# Side-chain changes in a nanobody designed against a DUF3168 domain-containing protein

Target, a DUF3168 domain-containing protein: MSSLIVEQRDRLAMRLRETLGGMAAVVTDDAQKARPQADRIAVLIEWPDIDYPTWGNDPETTWRVDLIAGTMATQARSLETIGKALDLIAGTDLCVIQARAVTFTLSGVGDLSAYQLTINPSDL

Starting nanobody, numbered sequentially along the chain: QVQLQESGGGLVQAGGSLRLSCAASGNISSITFMGWYRQAPGKEREFVAGILGSVTDYADSVKGRFTISRDNAKNTVYLQMNSLKPEDTAVYYCAAQEFDSPDEYWGQGTQVTVSS

Predicted starting complex, target first:
Amino acid sequence: MSSLIVEQRDRLAMRLRETLGGMAAVVTDDAQKARPQADRIAVLIEWPDIDYPTWGNDPETTWRVDLIAGTMATQARSLETIGKALDLIAGTDLCVIQARAVTFTLSGVGDLSAYQLTINPSDL
Amino acid sequence: QVQLQESGGGLVQAGGSLRLSCAASGNISSITFMGWYRQAPGKEREFVAGILGSVTDYADSVKGRFTISRDNAKNTVYLQMNSLKPEDTAVYYCAAQEFDSPDEYWGQGTQVTVSS
């Protein structure tokens, strides 16, 4: 039987794969494997922040998901792909609180443009 | 590699039921996701139902009518399709994915046709 956090991660990964389909080259929680392709983003699910209330209420989680652009040579097209991905995610019931442009550094590739989503998955 | 064998498609009247099966074989130890997609003529392939670990999810259009289940001993995933509608007519594809890999594995598809 999986822990509650592992179930949330798996549900988030499933929802992202469902939503993004072929636009995502990979959905992973391993940063070393979050490698985009020319027209396909990489999706990195960071391990969550966990808030423990002082009473017996369940812990609250906050998840961060990185949508990582293609290659350095294709960055302009990668913004179009990320934008389409953001639009698809916004059309779902995932509770996205924030999307912030960031830089993601990938060993052997360099710095890639990314959007980091903050998700409060009360219904995960 | 991973091979997926679909079965159970066919012709059924509206309101009827079908059960699809997808057996996975080969190097399956790292497969974590299995699911069903469908493609109607002239439309893009769409998600129907999936199972990842202990969690399941469904497209809104099939929620409450379709049920996905998995028999880990047989490495087989099932799609029970109830209260079928003509708009469910499509080729249904089984898909499998490793959590950390860009590689997707697909079956050849099975036709489901729902007559009114």
């Amino acid at each position: 039987m999986s822990s509650l956090i592992v179930e949330q991660r798996d549900r988030l990964a499933m929802r992202l794969r469902e939503t993004l389909g072929g636009m995502a080259a990979v959905v992973t929680d391993d940063a070393q494997k979050a490698r985009p392709q020319a027209d396909r983003i990489a999706v990195l699910i960071e391990w969550p922040d966990i808030d423990y209330p002082t009473w017996g209420n369940d812990p609250e989680t906050t998840w961060r998901v990185d949508l990582i652009a293609g290659t350095m040579a294709t960055q302009a097209r990668s913004l179009e792909t990320i934008g389409k991905a953001l639009d698809l995610i916004a059309g779902t019931d995932l509770c996205v609180i924030q999307a912030r442009a960031v830089t993601f550094t990938l060993s052997g590739v360099g710095d890639l443009s990314a959007y980091q989503l903050t998700i409060n998955p009360s219904d995960l | 590699q991973v091979q997926l064998q679909e079965s159970g498609g066919g012709l059924v009247q509206a309101g009827g039921s079908l059960r699809l099966s997808c057996a996975a074989s080969g190097n399956i130890s790292s497969i974590t996701f299995m699911g069903w997609y469908r493609q109607a003529p002239g439309k893009e392939r769409e998600f129907v139902a999936g199972i990842l670990g202990s969690v399941t999810d469904y497209a809104d259009s099939v929620k409450g009518r379709f049920t996905i289940s998995r028999d880990n001993a047989k490495n087989t995933v099932y799609l029970q399709m109830n209260s079928l509608k003509p708009e469910d007519t499509a080729v249904y594809y089984c898909a499998a994915q490793e959590f950390d890999s860009p590689d997707e594995y697909w079956g050849q598809g099975t036709q489901v046709t729902v007559s009114s």

All structures and effects were computed rather than measured, by comparing predicted interfaces.

## 1. Round 1: L52W

The starting design, the first template, had no reliably modelled binding mode, so its CDR2 residue Leu52 had no known contacts. Enlarging it to tryptophan was predicted to be harmful. The variant could not be placed with confidence either, leaving no structural explanation.

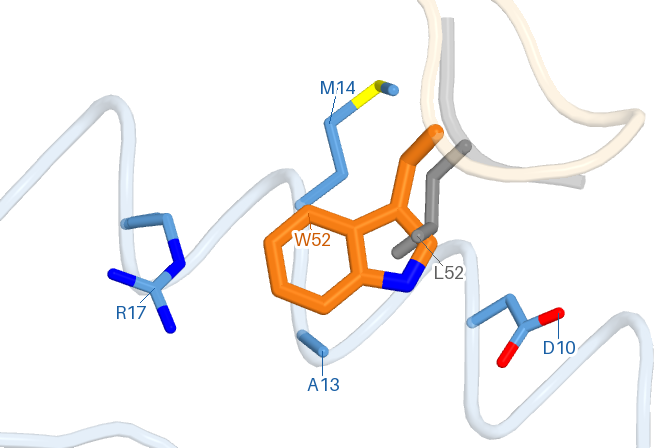
L52W near target Asp10, Ala13, Met14 and Arg17, with the old side chain gray, the new one orange and target residues blue. In every panel, a dashed line is a polar contact in that particular model; the description keeps to bonds found in a majority of the models.

## 2. Round 2: D100R

D100R reversed the charge of CDR3 Asp100, whose partners were likewise undefined. The predicted effect was negative. The binding mode remained uncertain, so charge and size could not be told apart as causes.

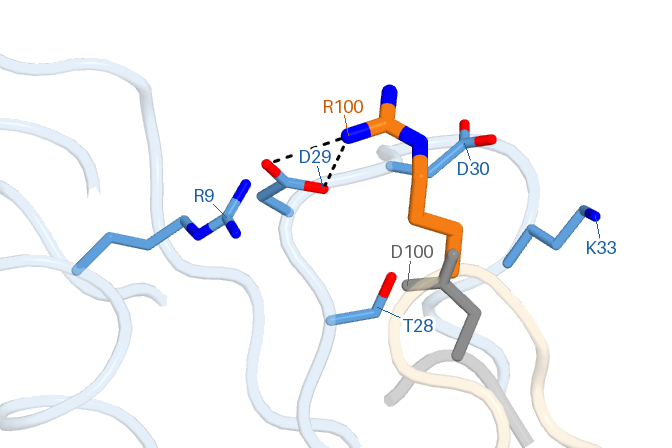
D100R near target Arg9, Asp29, Asp30 and Lys33.

## 3. Round 3: F33L, S54R and Q97F

Phe33 in CDR1, Ser54 in CDR2 and Gln97 in CDR3, all without assignable contacts, were changed together. Predicted affinity rose, and the variant became the template.

The nanobody now had a defined position. Leu33 lay against Met14 and Arg17 of a target helix, Phe97 also met Arg17, and Arg54 grazed target Met1, Ser2 and Glu7. Methionine and the aliphatic stem of arginine offer plausible surfaces for hydrophobic side chains, although no single change could be credited.

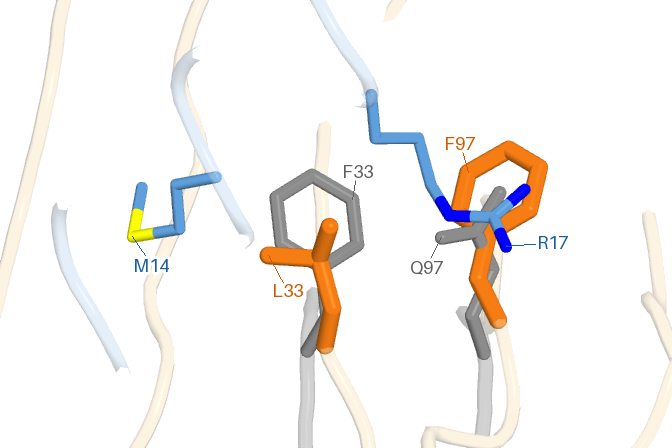
F33L and Q97F with target Met14 and Arg17.

## 4. Round 4: L33W, F97N and F99L

Binder Leu33 and Phe97 shared target Arg17, with Leu33 also covering Met14, while Phe99 in CDR3 rested on target Ala13, Val27, Thr28 and Asp29. The triple change was computed to be unfavorable, and the defined binding mode was lost. Crowding at position 33 or the removal of either aromatic ring from CDR3 could have been responsible.

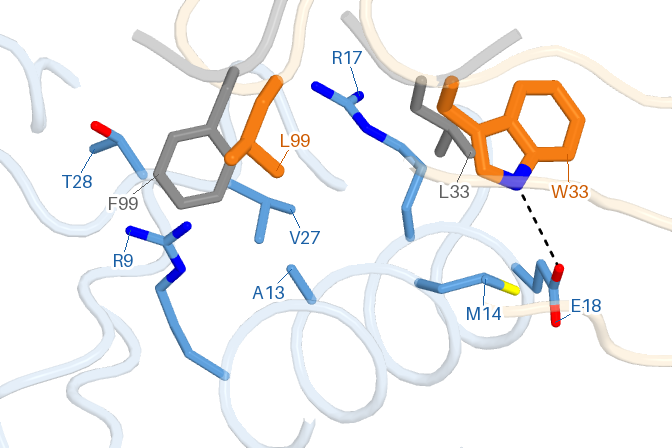
F99L and L33W with target Ala13, Met14, Arg17 and Val27.

## 5. Round 5: I51Y

Tyrosine replaced Ile51, a CDR2 residue in only marginal contact with target Met14. This was predicted to destabilize the complex greatly, and no dependable arrangement emerged. The lost contact seemed too small to explain this. The position usually faces the core of a nanobody, so a large ring may have distorted CDR2.

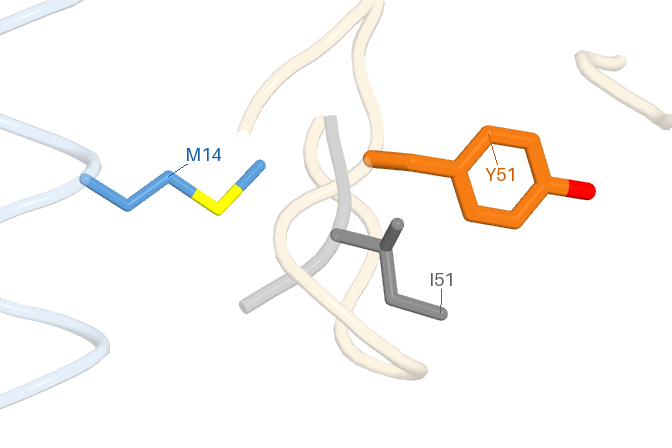
I51Y beside target Met14.

## 6. Round 6: R54G and P102L

Binder Arg54 brushed the target's N-terminus and Glu7, and Pro102 in CDR3 sat against Ala25 in a target loop. With both replaced, predicted affinity fell sharply and the nanobody's position became uncertain. Introducing glycine and removing proline can each loosen a loop, but their contributions were not separated here.

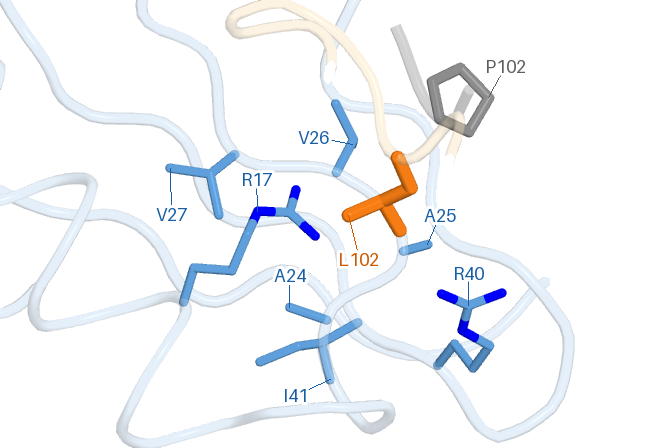
P102L overlaid on the template's pose, near target Ala24, Ala25, Val26 and Arg40.

## 7. Round 7: V55Y and F97Y

Val55 in CDR2 nestled among target Glu7, Asp10, Arg11 and Met14, and binder Phe97 leaned on Arg17. The pair of tyrosines was computed to be highly unfavorable, yielding no trustworthy interface. A ring may not have fitted the space that valine filled, though the added hydroxyl at position 97 could also have mattered.

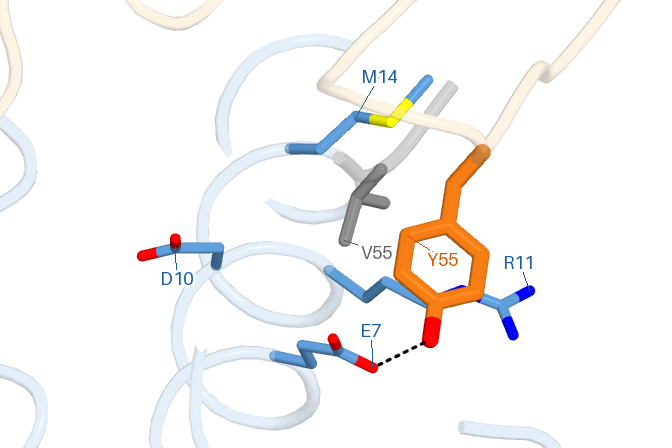
V55Y with target Glu7, Asp10, Arg11 and Met14.

## 8. Round 8: L52E

In this template, binder Leu52 covered target Asp10 and Met14. Glutamate in its place had a strongly negative predicted effect, and the model no longer settled on a binding mode. A carboxylate would suit neither the acidic nor the hydrophobic neighbor. Together with round 1, this suggested a preference for a medium-sized nonpolar residue.

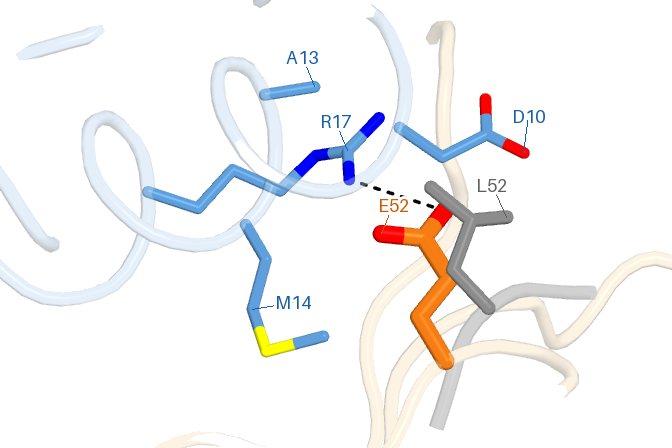
L52E with target Asp10, Ala13, Met14 and Arg17.

## 9. Round 9: L33F and S101F

L33F restored the original residue where leucine met target Met14 and Arg17, and S101F enlarged a CDR3 serine that skimmed target Val26. The combination was predicted to be harmful, and its contacts could not be assigned. As in round 4, an aromatic residue at position 33 may have been too bulky, but it was not tested alone.

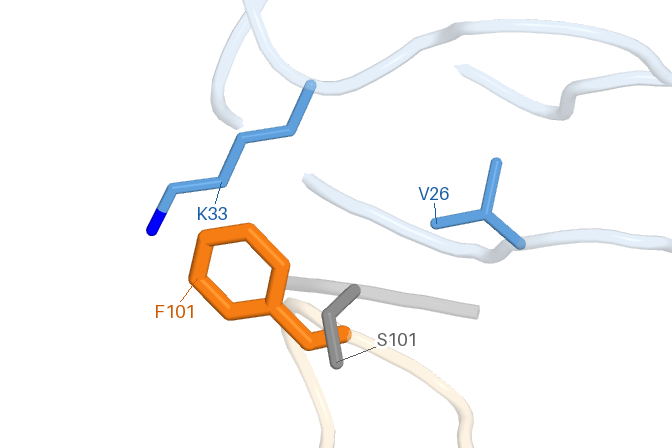
S101F near target Val26 and Lys33.

## 10. Round 10: I51F

Binder Ile51, at the edge of target Met14, was changed to phenylalanine. Predicted affinity dropped steeply, with no convincing placement of the nanobody. Because phenylalanine behaved like tyrosine, the likely problem was the ring, or the loss of isoleucine's branched shape, rather than the hydroxyl.

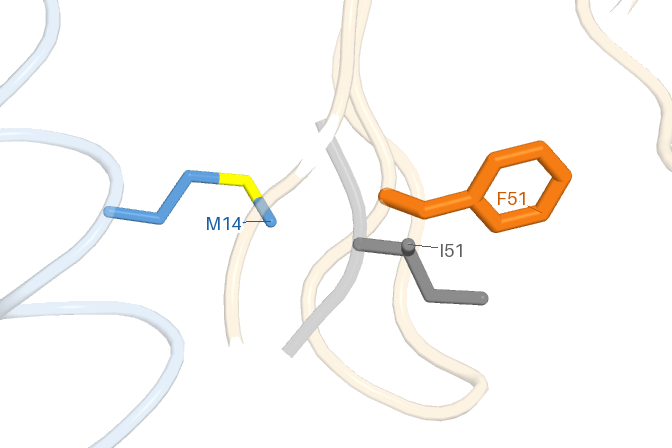
I51F beside target Met14.

## 11. Round 11: I31T and D57E

Ile31 in CDR1 made no consistent contact with the target. Asp57 in CDR2 formed a salt bridge with target Arg15 but lay near the similarly charged Glu18. The two changes were predicted to stabilize the complex and were carried into the new template.

Thr31 also stayed clear of the target. Glu57 lay along Arg11, Met14 and Arg15, formed salt bridges with both arginines and was no longer close to Glu18. Its longer reach offered a possible explanation, although the changes were made together.

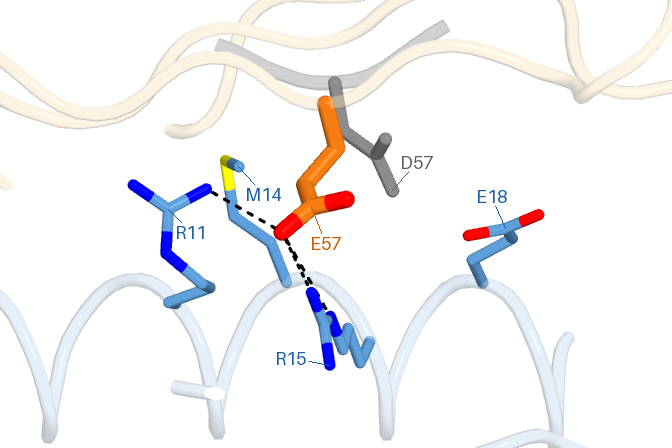
D57E with target Arg11, Met14, Arg15 and Glu18.

## 12. Round 12: E57D

Binder Glu57, which bridged target Arg11 and Arg15, was returned to aspartate while Thr31 was kept. The reversion was predicted to be harmless, and the template retained Glu57. Asp57 again paired with Arg15 and sat near Glu18. Either acid therefore seemed adequate, and glutamate's extra contacts could not be credited with the previous gain.

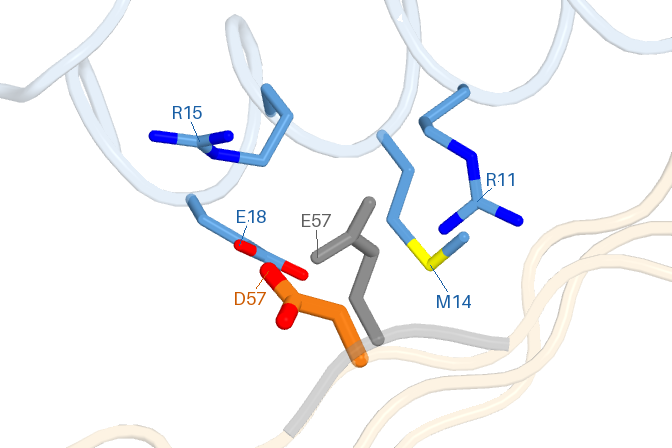
E57D with target Arg11, Met14, Arg15 and Glu18.

## 13. Round 13: E57Y and P102V

Tyrosine replaced binder Glu57 beside target Arg11, Met14 and Arg15, and valine replaced Pro102, now only lightly touching target Ala25. This was predicted to destabilize the complex severely, leaving the interface undefined. Loss of the salt bridges was a plausible cause, possibly compounded by a less rigid CDR3.

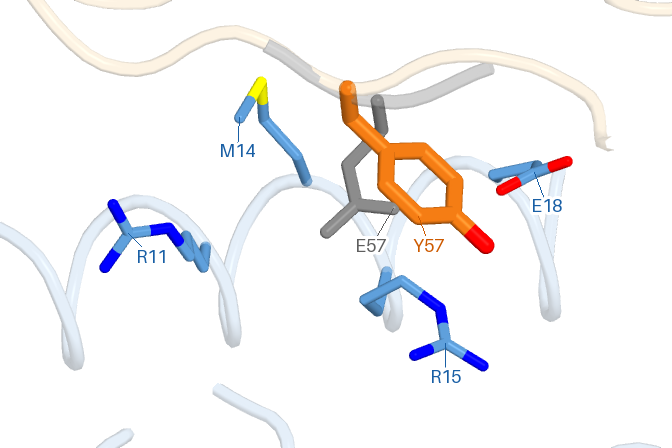
E57Y with target Arg11, Met14, Arg15 and Glu18.

## 14. Round 14: E57W

Binder Glu57, the partner of target Arg11 and Arg15, was changed on its own to tryptophan. The predicted effect was large and negative, and no reliable binding mode remained. Across the variants at this position, both acids were accommodated and neither design with an aromatic was, suggesting that the arginines favored a negative charge with little bulk.

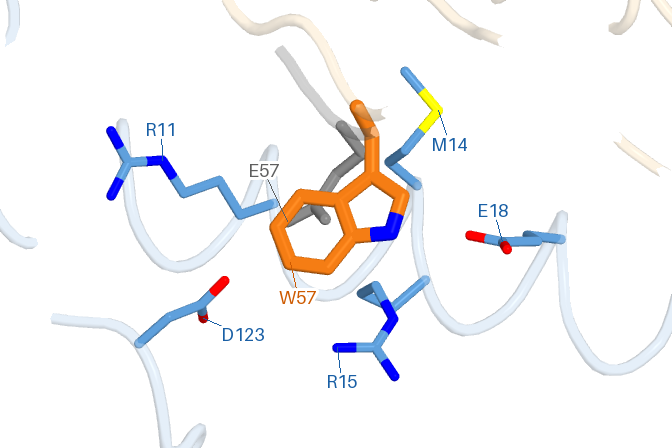
E57W with target Arg11, Met14, Arg15 and Glu18.

## 15. Round 15: S101F

S101F was now made alone, at a serine in slight contact with target Arg17, Ala25 and Val26. Predicted affinity was essentially unchanged, and serine stayed in the template.

Phe101 lay against target Lys33, but a main-chain hydrogen bond between binder Asp100 and target Val27 disappeared, so gain and loss may have cancelled. This tolerance pointed to L33F as the likelier cause in round 9, albeit on a different template.

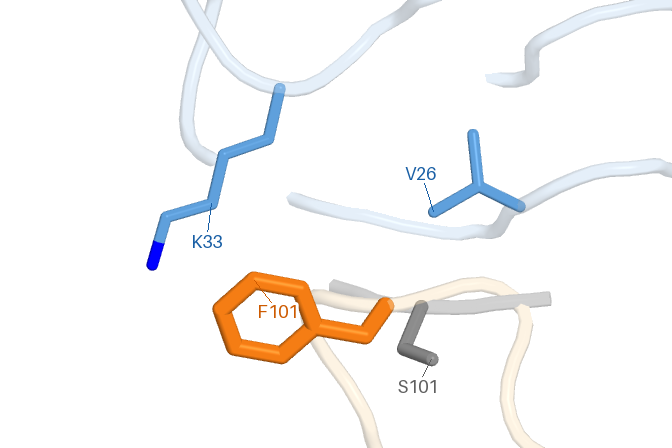
S101F with target Val26 and Lys33.

## 16. Round 16: P102L

Binder Pro102, which just reached target Ala25, was replaced by leucine alone. The change was computed to be unfavorable.

Leu102 made fuller contact with Ala25, and binder Tyr37 gained a hydrogen bond to target Glu18. However, binder Phe99 lost target Asp29, and the main-chain bond from Asp100 to target Val27 was broken. Proline probably helped hold CDR3 against the target strand, consistent with rounds 6 and 13.

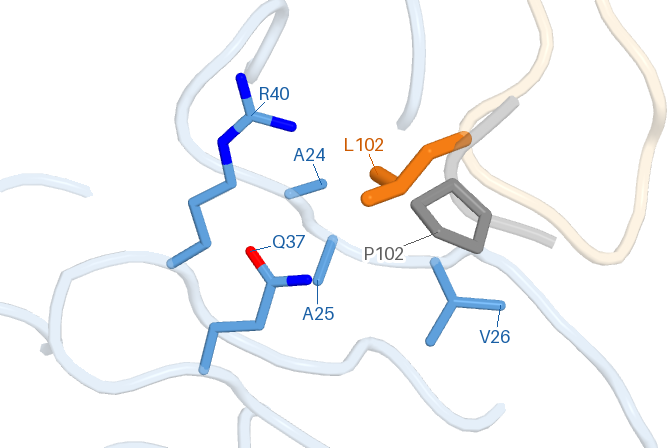
P102L with target Ala24, Ala25, Val26 and Arg40.

## 17. Round 17: G50S

A small polar side chain was added at CDR2 Gly50, which had only fringe contact with target Met14. The change was predicted to stabilize the complex substantially and entered the template.

Ser50 formed a hydrogen bond with target Glu18. Binder Leu33 gained contact with Glu18, and Phe99 gained both contact with Arg17 and a main-chain hydrogen bond to Val27. Binder Phe47, Glu57 and Phe97 lost packing against Glu18, Arg15 and Arg17, respectively. The hydroxyl probably gave the target carboxylate a partner and helped reseat the interface.

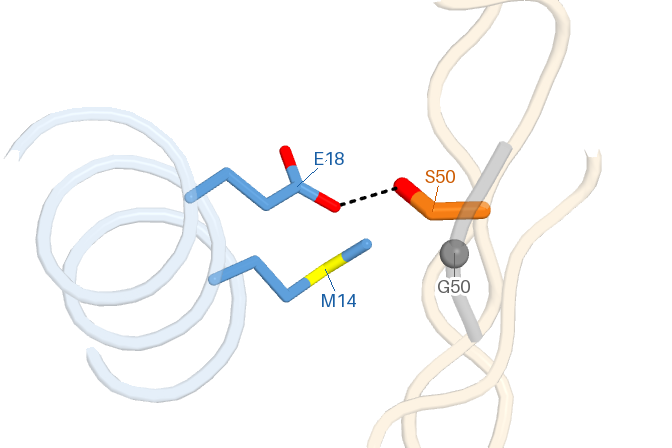
G50S with target Met14 and Glu18.

## 18. Round 18: G53R

Arginine replaced Gly53 in CDR2, which had no persistent contact with the target. This was predicted to be helpful and was retained. Arg53 lay against target Asp10 and formed a salt bridge with it, apparently outweighing any repulsion from nearby target Arg9.

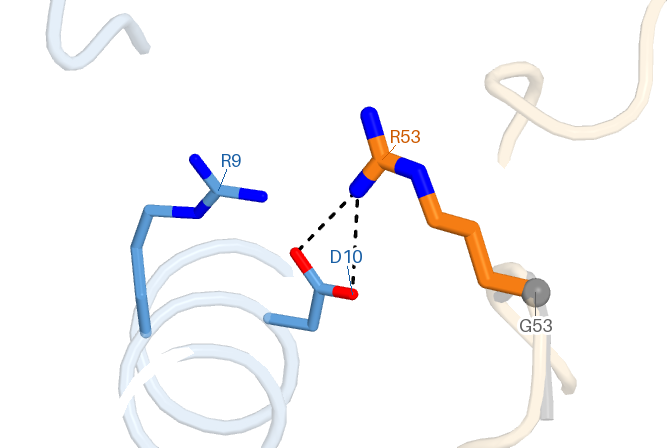
G53R with target Arg9 and Asp10.

## Final design and target preferences

The round 18 variant was the best overall. It carried I31T, F33L, G50S, G53R, S54R, D57E and Q97F, had a confidently modelled interface, and was predicted to bind far better than the starting design.

Final sequence: QVQLQESGGGLVQAGGSLRLSCAASGNISSTTLMGWYRQAPGKEREFVASILRRVTEYADSVKGRFTISRDNAKNTVYLQMNSLKPEDTAVYYCAAFEFDSPDEYWGQGTQVTVSS

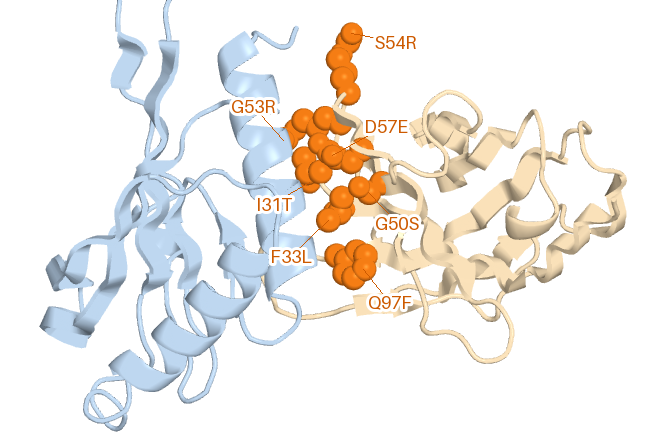
The final complex, with the target pale blue, the binder pale orange and side chains that differ from the start as orange spheres.

The predictions favored compact hydrophobic residues along the target helix: binder Leu33, Leu52 and Val55 surrounded target Met14. Around this patch they favored polar partners matched to the target's charges, namely a small hydrogen-bond donor at position 50 for Glu18, arginine at 53 for Asp10, and an acid at 57 for Arg15, with glutamate also reaching Arg11.

In CDR3, the favored design placed Phe97 and Phe99 against target Arg17, which also formed hydrogen bonds to the backbone of Glu98 and Ser101. Phe99 further contacted target Ala13 and paired its backbone with Val27, Asp100 formed a salt bridge with target Lys33, and Pro102 rested on target Ala25 and Arg40.

The predictions argued against aromatic rings at binder positions 51 and 57, tryptophan or an acid at 52, arginine at 100, and replacement of Pro102. Large rings at 33 and 55 also appeared unfavorable, though they were introduced only alongside other changes.